# Minibinder against a bacterial Nudix hydrolase domain-containing protein

Target, a bacterial Nudix hydrolase domain-containing protein: MSFHYVVRSVVLSENQLLAVRVVGDDKFFLPGGHIEFGEPAKHALRREFQEELGITADVGAFLGAVENEWMEKSERQCEVNLLFTASSPNLVASELVISKEPHLEFLWLPLTEQGLASLYPPSLRTWLVSLAGQKINLENTELVAFWGSDLVKGN

Starting binder, 94 residues: QKYKVKLLTEEEMEEIKELLSKIGEGEVKYINNLAQITILVKDATLEEIIEFFEENGLDVLEKVPSKDGYAQVAVKRKNGKKLQIAIKYPPEEN

Modelled complex:
Amino acid sequence: MSFHYVVRSVVLSENQLLAVRVVGDDKFFLPGGHIEFGEPAKHALRREFQEELGITADVGAFLGAVENEWMEKSERQCEVNLLFTASSPNLVASELVISKEPHLEFLWLPLTEQGLASLYPPSLRTWLVSLAGQKINLENTELVAFWGSDLVKGN
Amino acid sequence: QKYKVKLLTEEEMEEIKELLSKIGEGEVKYINNLAQITILVKDATLEEIIEFFEENGLDVLEKVPSKDGYAQVAVKRKNGKKLQIAIKYPPEEN
């Protein structure tokens, strides 16, 4: 059994969401990765963008968190994901986003229920879709942090 | 609210499937308005794959060098549509 401390990004362009998967998998995730011991979460997110995409990302507001789980080699894995906005001039939905890591591929998903059907964890989907219907100024109003959980017990 | 990246038609997907079958086992998926292409290649290097694509009307825009059994190529079709082709090499067999 393992517990994971992870940072993830919400990158929006033209009502689309940047997502990532391992080549050959059917499941997408928000871009990001593990936070290292002693590493601030925003620093970890910038580092992950540099490592995976070779870009310097602008990491913005904290949006909230989501819990997730999976099985790996018959062992339960649980994680908490800290969610931040991120952006870069190099991340626009009209262009392909090419990974520096050949086992990862990045795609733009339509910010709709159908477009996010393969995005994990599932509790993110409705909340993320709600961002599409608004021109979000995340600094001003509605600053209630998102909280979601896809753990089997403990809802 | 339209995507600027043009999606592949079913006919174009079949054309790509036929092309890819000449170098490996491929899957062309239409997910979330983007074509997603993965091929399993046994007998060609990344450079040979790039040459094959260019000889068959795919303009190679970028490549991600092979690492740990994976590689990637971004290509553009003659009609200007762009797609990403992910390449897997099989695990070695004993």

The site combined target strand residues, including Arg21 and Leu104 to Trp108, with two loops, one around Val23 to Asp26 and one from Ser94 to His103. It offered the binder's sheet a mix of nonpolar side chains, charges and backbone groups. All structures here were predicted, and the binding outcomes were computed from their interfaces rather than measured.

## E62I, Q72L and A86L

The first mutant changed three binder strand residues. Glu62 had rested on target Ile98, Ala86 had met Val23, and Gln72 had hydrogen-bonded to the backbone of Pro102 and Leu104. Against the starting design, it lost heavily on predicted affinity.

No reliable complex emerged. Leucine cannot make glutamine's side-chain hydrogen bonds, but any of the three replacements could have been responsible.

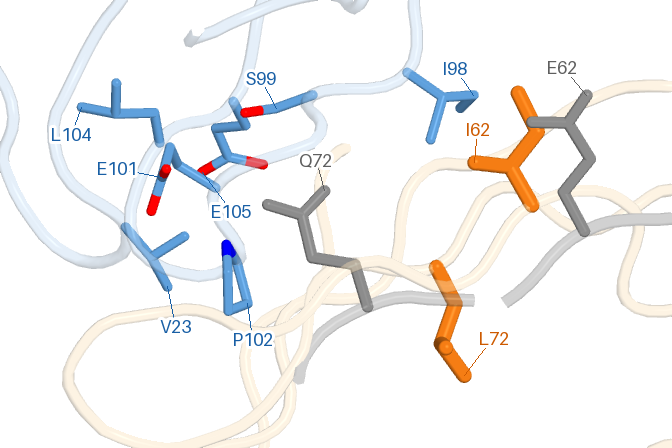
Q72L and E62I laid onto the earlier pose near target Ile98, Pro102 and Leu104, with old side chains gray, new ones orange and target residues blue. Dashes in these pictures mark polar contacts in a single prediction; the discussion ignores those that don't recur across predictions.

## E62M and A86L

This mutant kept Gln72 and changed the binder residues facing target Ile98 and Val23. Its complex was predicted to be far looser than the starting one.

The binding mode was again uncertain, this time with Gln72 intact. The shared A86L became a suspect, since leucine needs much more room than alanine, although both mutants had also lost Glu62.

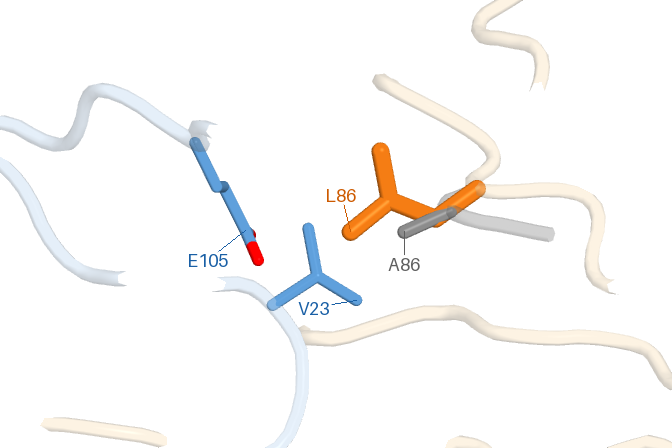
A86L beside target Val23 and Glu105.

## K4R

Binder Lys4, in the N-terminal loop, had leaned on target Ser94. K4R was expected to leave the binder about as potent as before.

Arginine kept the positive charge but found no lasting partner, suggesting that the Ser94 contact contributed little. The starting design remained the best design so far.

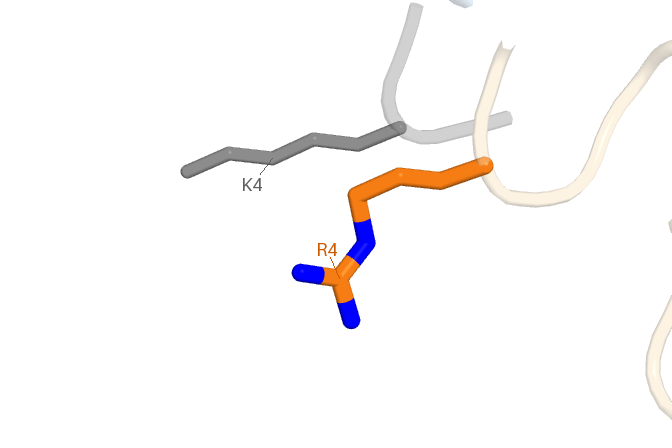
K4R with the old binder laid onto the new pose and no target residue near enough to be drawn.

## V5I and A86P

Binder Val5 had grazed target Ala93 and Ser94, while Ala86 sat against Val23. The mutant roughly tied with the starting design on predicted affinity and was not kept.

Ile5 reached target Ser94 and Glu95, and Pro86 retained Val23. Binder Lys29 also gained a hydrogen bond to the backbone of target Gly24, yet the added contacts brought no net benefit. Proline is compact, which may explain why position 86 could accommodate it.

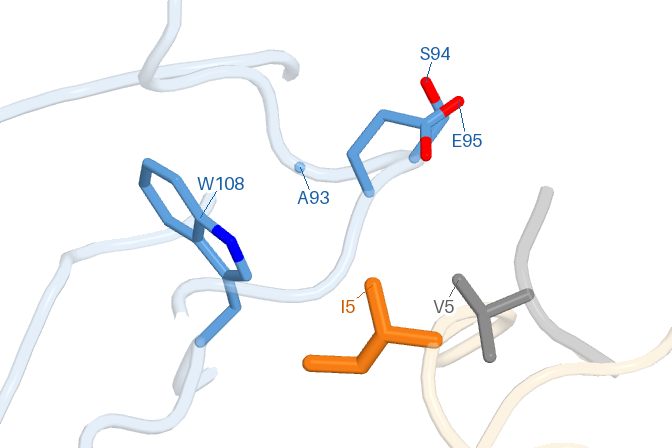
V5I near target Ala93, Ser94 and Glu95.

## K29G, A71R and K88M

Binder Lys29 had formed a salt bridge with target Asp26, while Ala71 and Lys88 only brushed Pro102 and Val23, respectively. The modelled complex was much looser than the starting one.

The mutant had no dependable placement. Glycine removed the salt bridge and tends to destabilize strands, and arginine added bulk near target Pro102, but these effects could not be separated from that of K88M.

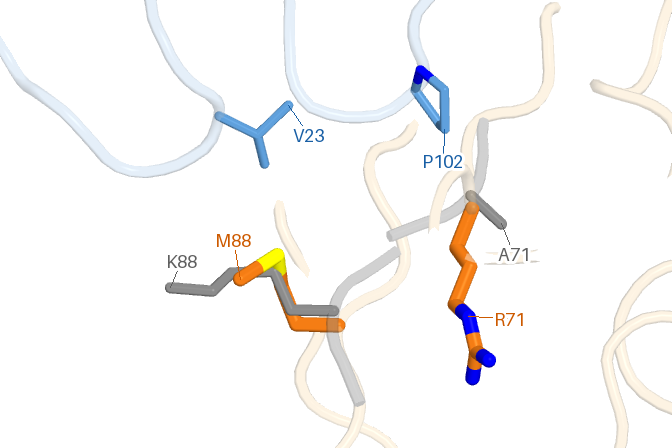
K88M and A71R laid onto the earlier pose beside target Val23 and Pro102.

## T38L and V64Y

Binder Thr38 had made glancing contact with target Arg21, Val23, Gly24 and Glu105, and Val64 had rested on Pro102. The replacements were predicted to make the binder less potent than the starting design.

Its position on the target was unresolved. Both changes enlarged a small, β-branched strand residue, so crowding was plausible, as was the loss of a hydroxyl near the charged Arg21 and Glu105.

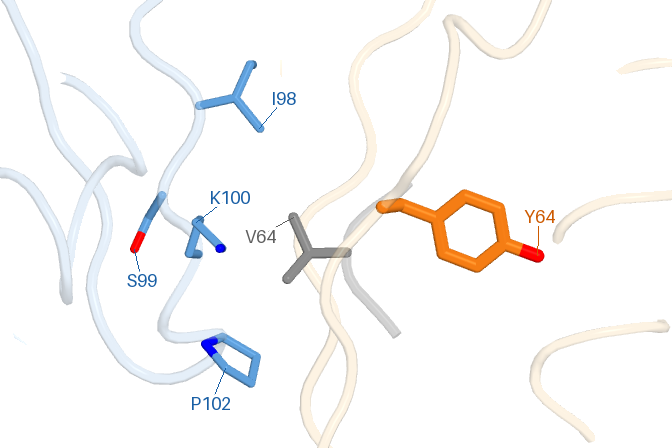
V64Y near target Ile98, Lys100 and Pro102.

## K88F

Binder Lys88 had made only marginal contact with target Val23. Against the starting design, K88F lost by a wide margin on predicted affinity.

This single replacement left no credible pose, despite how little the lysine had touched. The methionine at this position had also been part of a large loss, so the charge or polarity of Lys88 may have mattered.

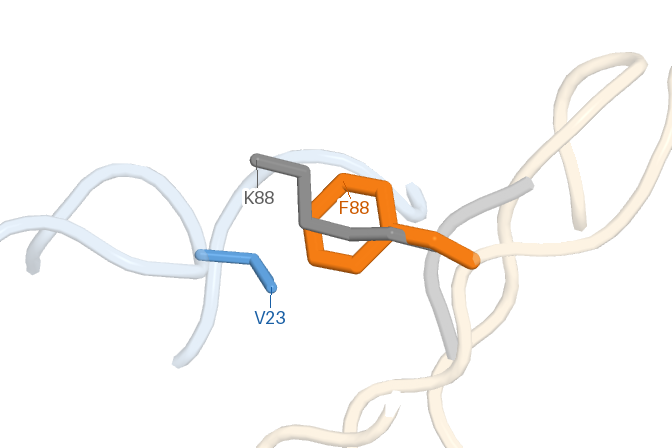
K88F laid onto the earlier pose next to target Val23.

## N32I and D68E

Binder Asn32, in the first strand, had skimmed target Trp108, Leu109, Pro110 and Gly115, and the loop residue Asp68 had no regular partner. The complex was predicted to be far tighter than the starting one, making this the best design so far.

Neither new side chain held a contact, but the binder shifted. Its Tyr3 formed a backbone-to-backbone hydrogen bond with target Leu96 and settled against Leu96 and Ile98. Binder Lys67 left Pro102, and Lys82 lost its salt bridge to Glu95. The new N-terminal anchor may have helped, though the contacts did not explain how the replacements produced it.

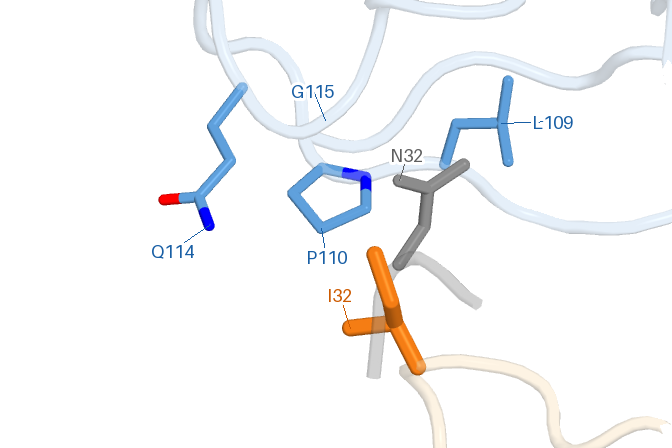
N32I near target Leu109, Pro110 and Gly115.

## P65A, Y70D and L83H

Binder Tyr70 had lain across target Val23, Pro102 and His103, while Pro65 and Leu83 lightly touched Pro102 and Leu96, respectively. The mutant was expected to be far less potent than the best design so far.

No convincing complex formed. Y70D was a likely contributor, since a short, charged side chain cannot cover that largely nonpolar patch as an aromatic ring does, but it was not tested alone.

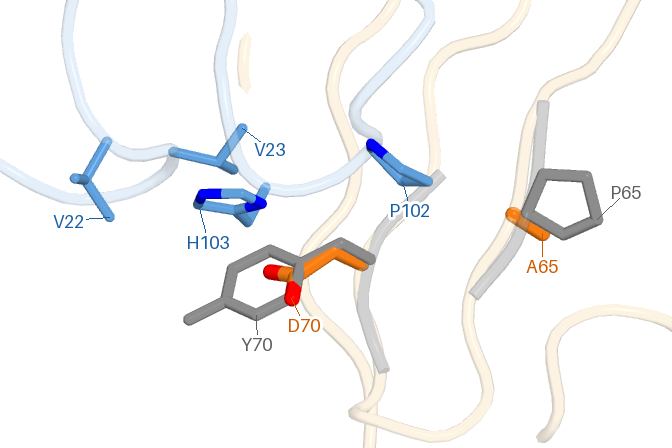
Y70D and P65A with target Val22, Val23, Pro102 and His103.

## A35G and I39V

Both replacements trimmed the binder's second strand, where Ala35 had grazed target Leu96 and Ile39 had no persistent contact. The mutant won on predicted affinity against the best design so far and took its place.

Gly35 still only grazed Leu96, and Val39 stayed off the target. The pose moved, bringing binder Leu34 and Gln36 onto Leu96 and Tyr30 onto Leu107, while Tyr3 lost its hold on Leu96 and Ile98. Smaller side chains may have let the sheet seat differently.

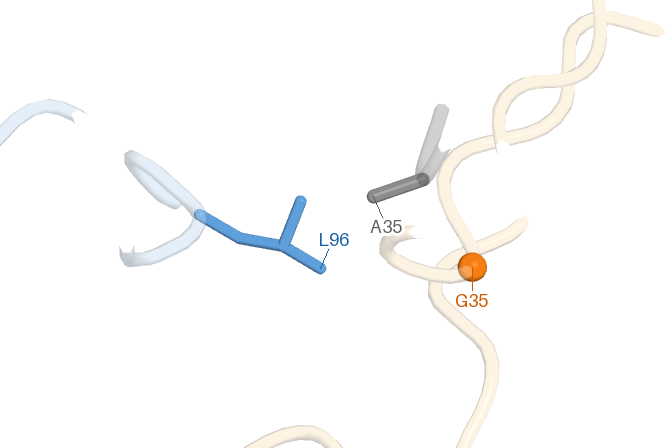
A35G beside target Leu96.

## I32N

Binder Ile32, which had no stable target contact, was returned to asparagine. The complex was predicted to be tighter than that of the best design so far, and the replacement was kept.

Asn32 just reached target Trp108. Binder Tyr3 regained its backbone hydrogen bond and packing, while Leu34 and Gln36 left Leu96 and Lys67 left His103. Isoleucine was therefore unnecessary for the Tyr3 anchor. By inference, D68E was the likelier source of the earlier large gain, although the surrounding sequence had changed since.

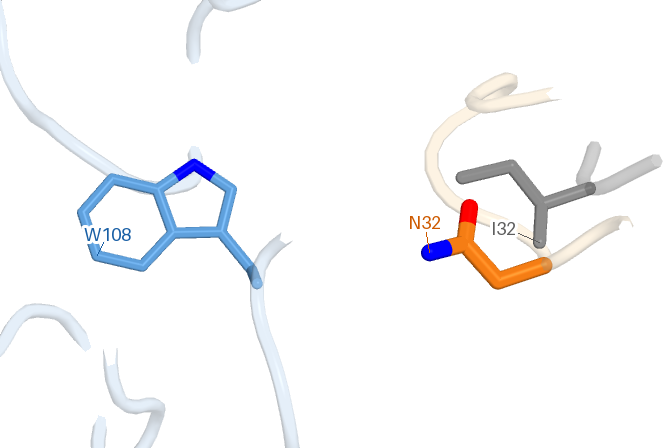
I32N next to target Trp108.

## N32I and Y70S

Binder Asn32 had brushed target Trp108, and Tyr70 had covered Val22, Val23, Pro102 and His103. The pair was expected to make the binder much less potent than the best design so far.

The mutant could not be placed with confidence. N32I alone would have restored the previous design, which was predicted to be weaker but still docked, so the further damage pointed to Y70S. Like aspartate, serine was probably too small and polar to bridge the two target loops.

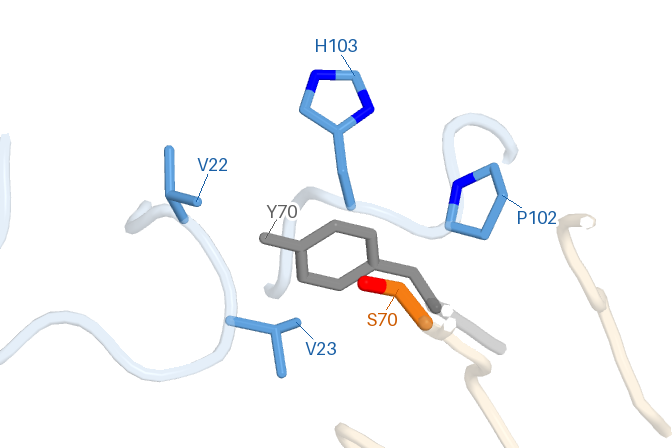
Y70S facing target Val22, Val23, Pro102 and His103.

## A74G, L83M and A86L

Binder Ala74 and Leu83 had lightly touched target Ile98 and Leu96, respectively, and Ala86 had sat against Val23 and Glu105. Against the best design so far, the mutant lost badly on predicted affinity.

The binder moved, leaving Gly74 and Met83 without steady partners and detaching Tyr3. Leu86 now met target Glu95 and Leu96, away from its former pocket. This suggested that leucine was too large there, consistent with every A86L mutant, though it was never isolated.

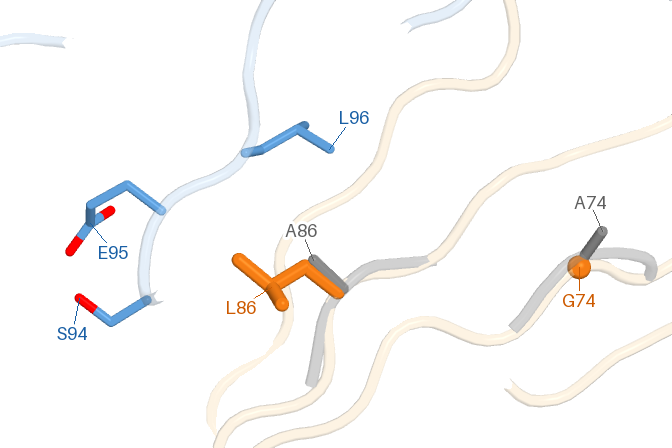
A86L and A74G near target Ser94, Glu95 and Leu96, with the old binder laid onto the new pose.

## G26A, Y30S and A86S

Binder Gly26 lay in a loop with no consistent contact, Tyr30 had rested on target Leu107, and Ala86 on Val23 and Glu105. The modelled complex was tighter than that of the best design so far, so all three replacements were carried forward.

Ala26 stayed clear of the target, but Ser30 hydrogen-bonded to target Arg21, and Ser86 kept its packing while adding a hydrogen bond to Glu105. Binder Gln72 also reached Ser99. Small hydroxyl side chains plausibly suited these charged partners, though the credit could not be divided.

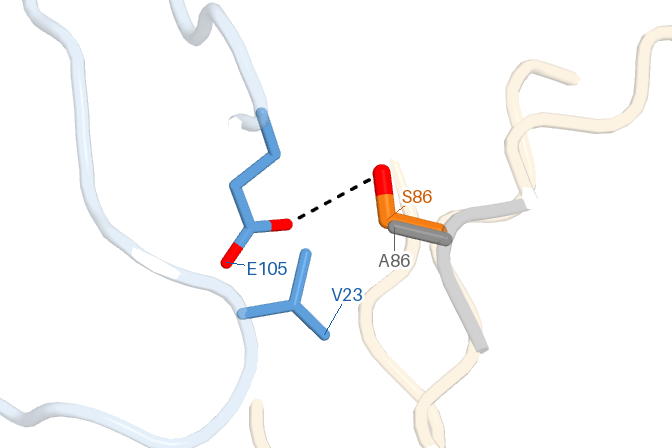
A86S with target Val23 and Glu105.

## Q72I

Binder Gln72 had touched target Ser99 and Pro102 and hydrogen-bonded to the backbone of Pro102 and Leu104. Q72I was predicted to leave the binder about as potent as the best design so far, and it was not adopted.

Ile72 lay against target Ile98 and Pro102, while binder Gln84 lost its packing on Val97. Nonpolar contact apparently offset the missing hydrogen bonds, so their loss alone was a doubtful explanation for the result with the Q72L mutant.

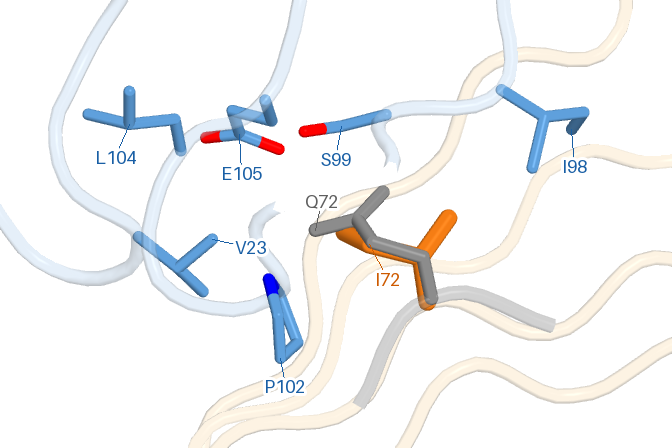
Q72I among target Ile98, Ser99, Pro102 and Leu104.

## The resulting design

The best design overall carried G26A, Y30S, A35G, I39V, D68E and A86S. It had a confidently modelled interface and was predicted to bind far better than the starting design.

Final binder: QKYKVKLLTEEEMEEIKELLSKIGEAEVKSINNLGQITVLVKDATLEEIIEFFEENGLDVLEKVPSKEGYAQVAVKRKNGKKLQISIKYPPEEN

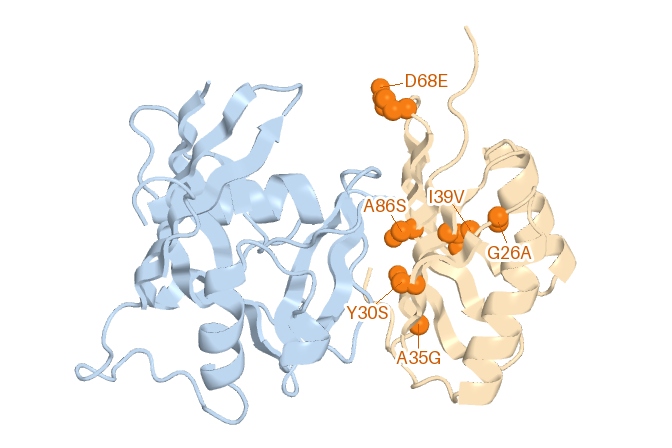
The final complex, with the target pale blue, the binder pale orange and side chains that differ from the start as orange spheres.

## What the predictions favored at this site

The predictions favored an aromatic residue at binder position 70, spanning target Val23, Pro102 and His103, and a compact one at 86 beside Val23 and Glu105. Small hydroxyl residues at binder positions 30, 38 and 86 supplied hydrogen bonds to target Arg21 and Glu105, next to the salt bridge from binder Lys29 to target Asp26.

Backbone recognition ran through the final interface. Binder Tyr3 and Val5 paired with target Leu96 and Ser94, while Gln36, Gln72 and Gln84 bonded to the target's main chain, although isoleucine served about equally well at 72. Away from direct contact, the favored binder had Glu68 and the smaller Gly35 and Val39, along with the original Asn32.

The clearest replacements to avoid were phenylalanine at binder position 88 and small polar residues at 70. Leucine at 86, larger residues at 38 and 64, and removal of Lys29 or Glu62 also accompanied weaker predicted binding, but only in combination with other changes.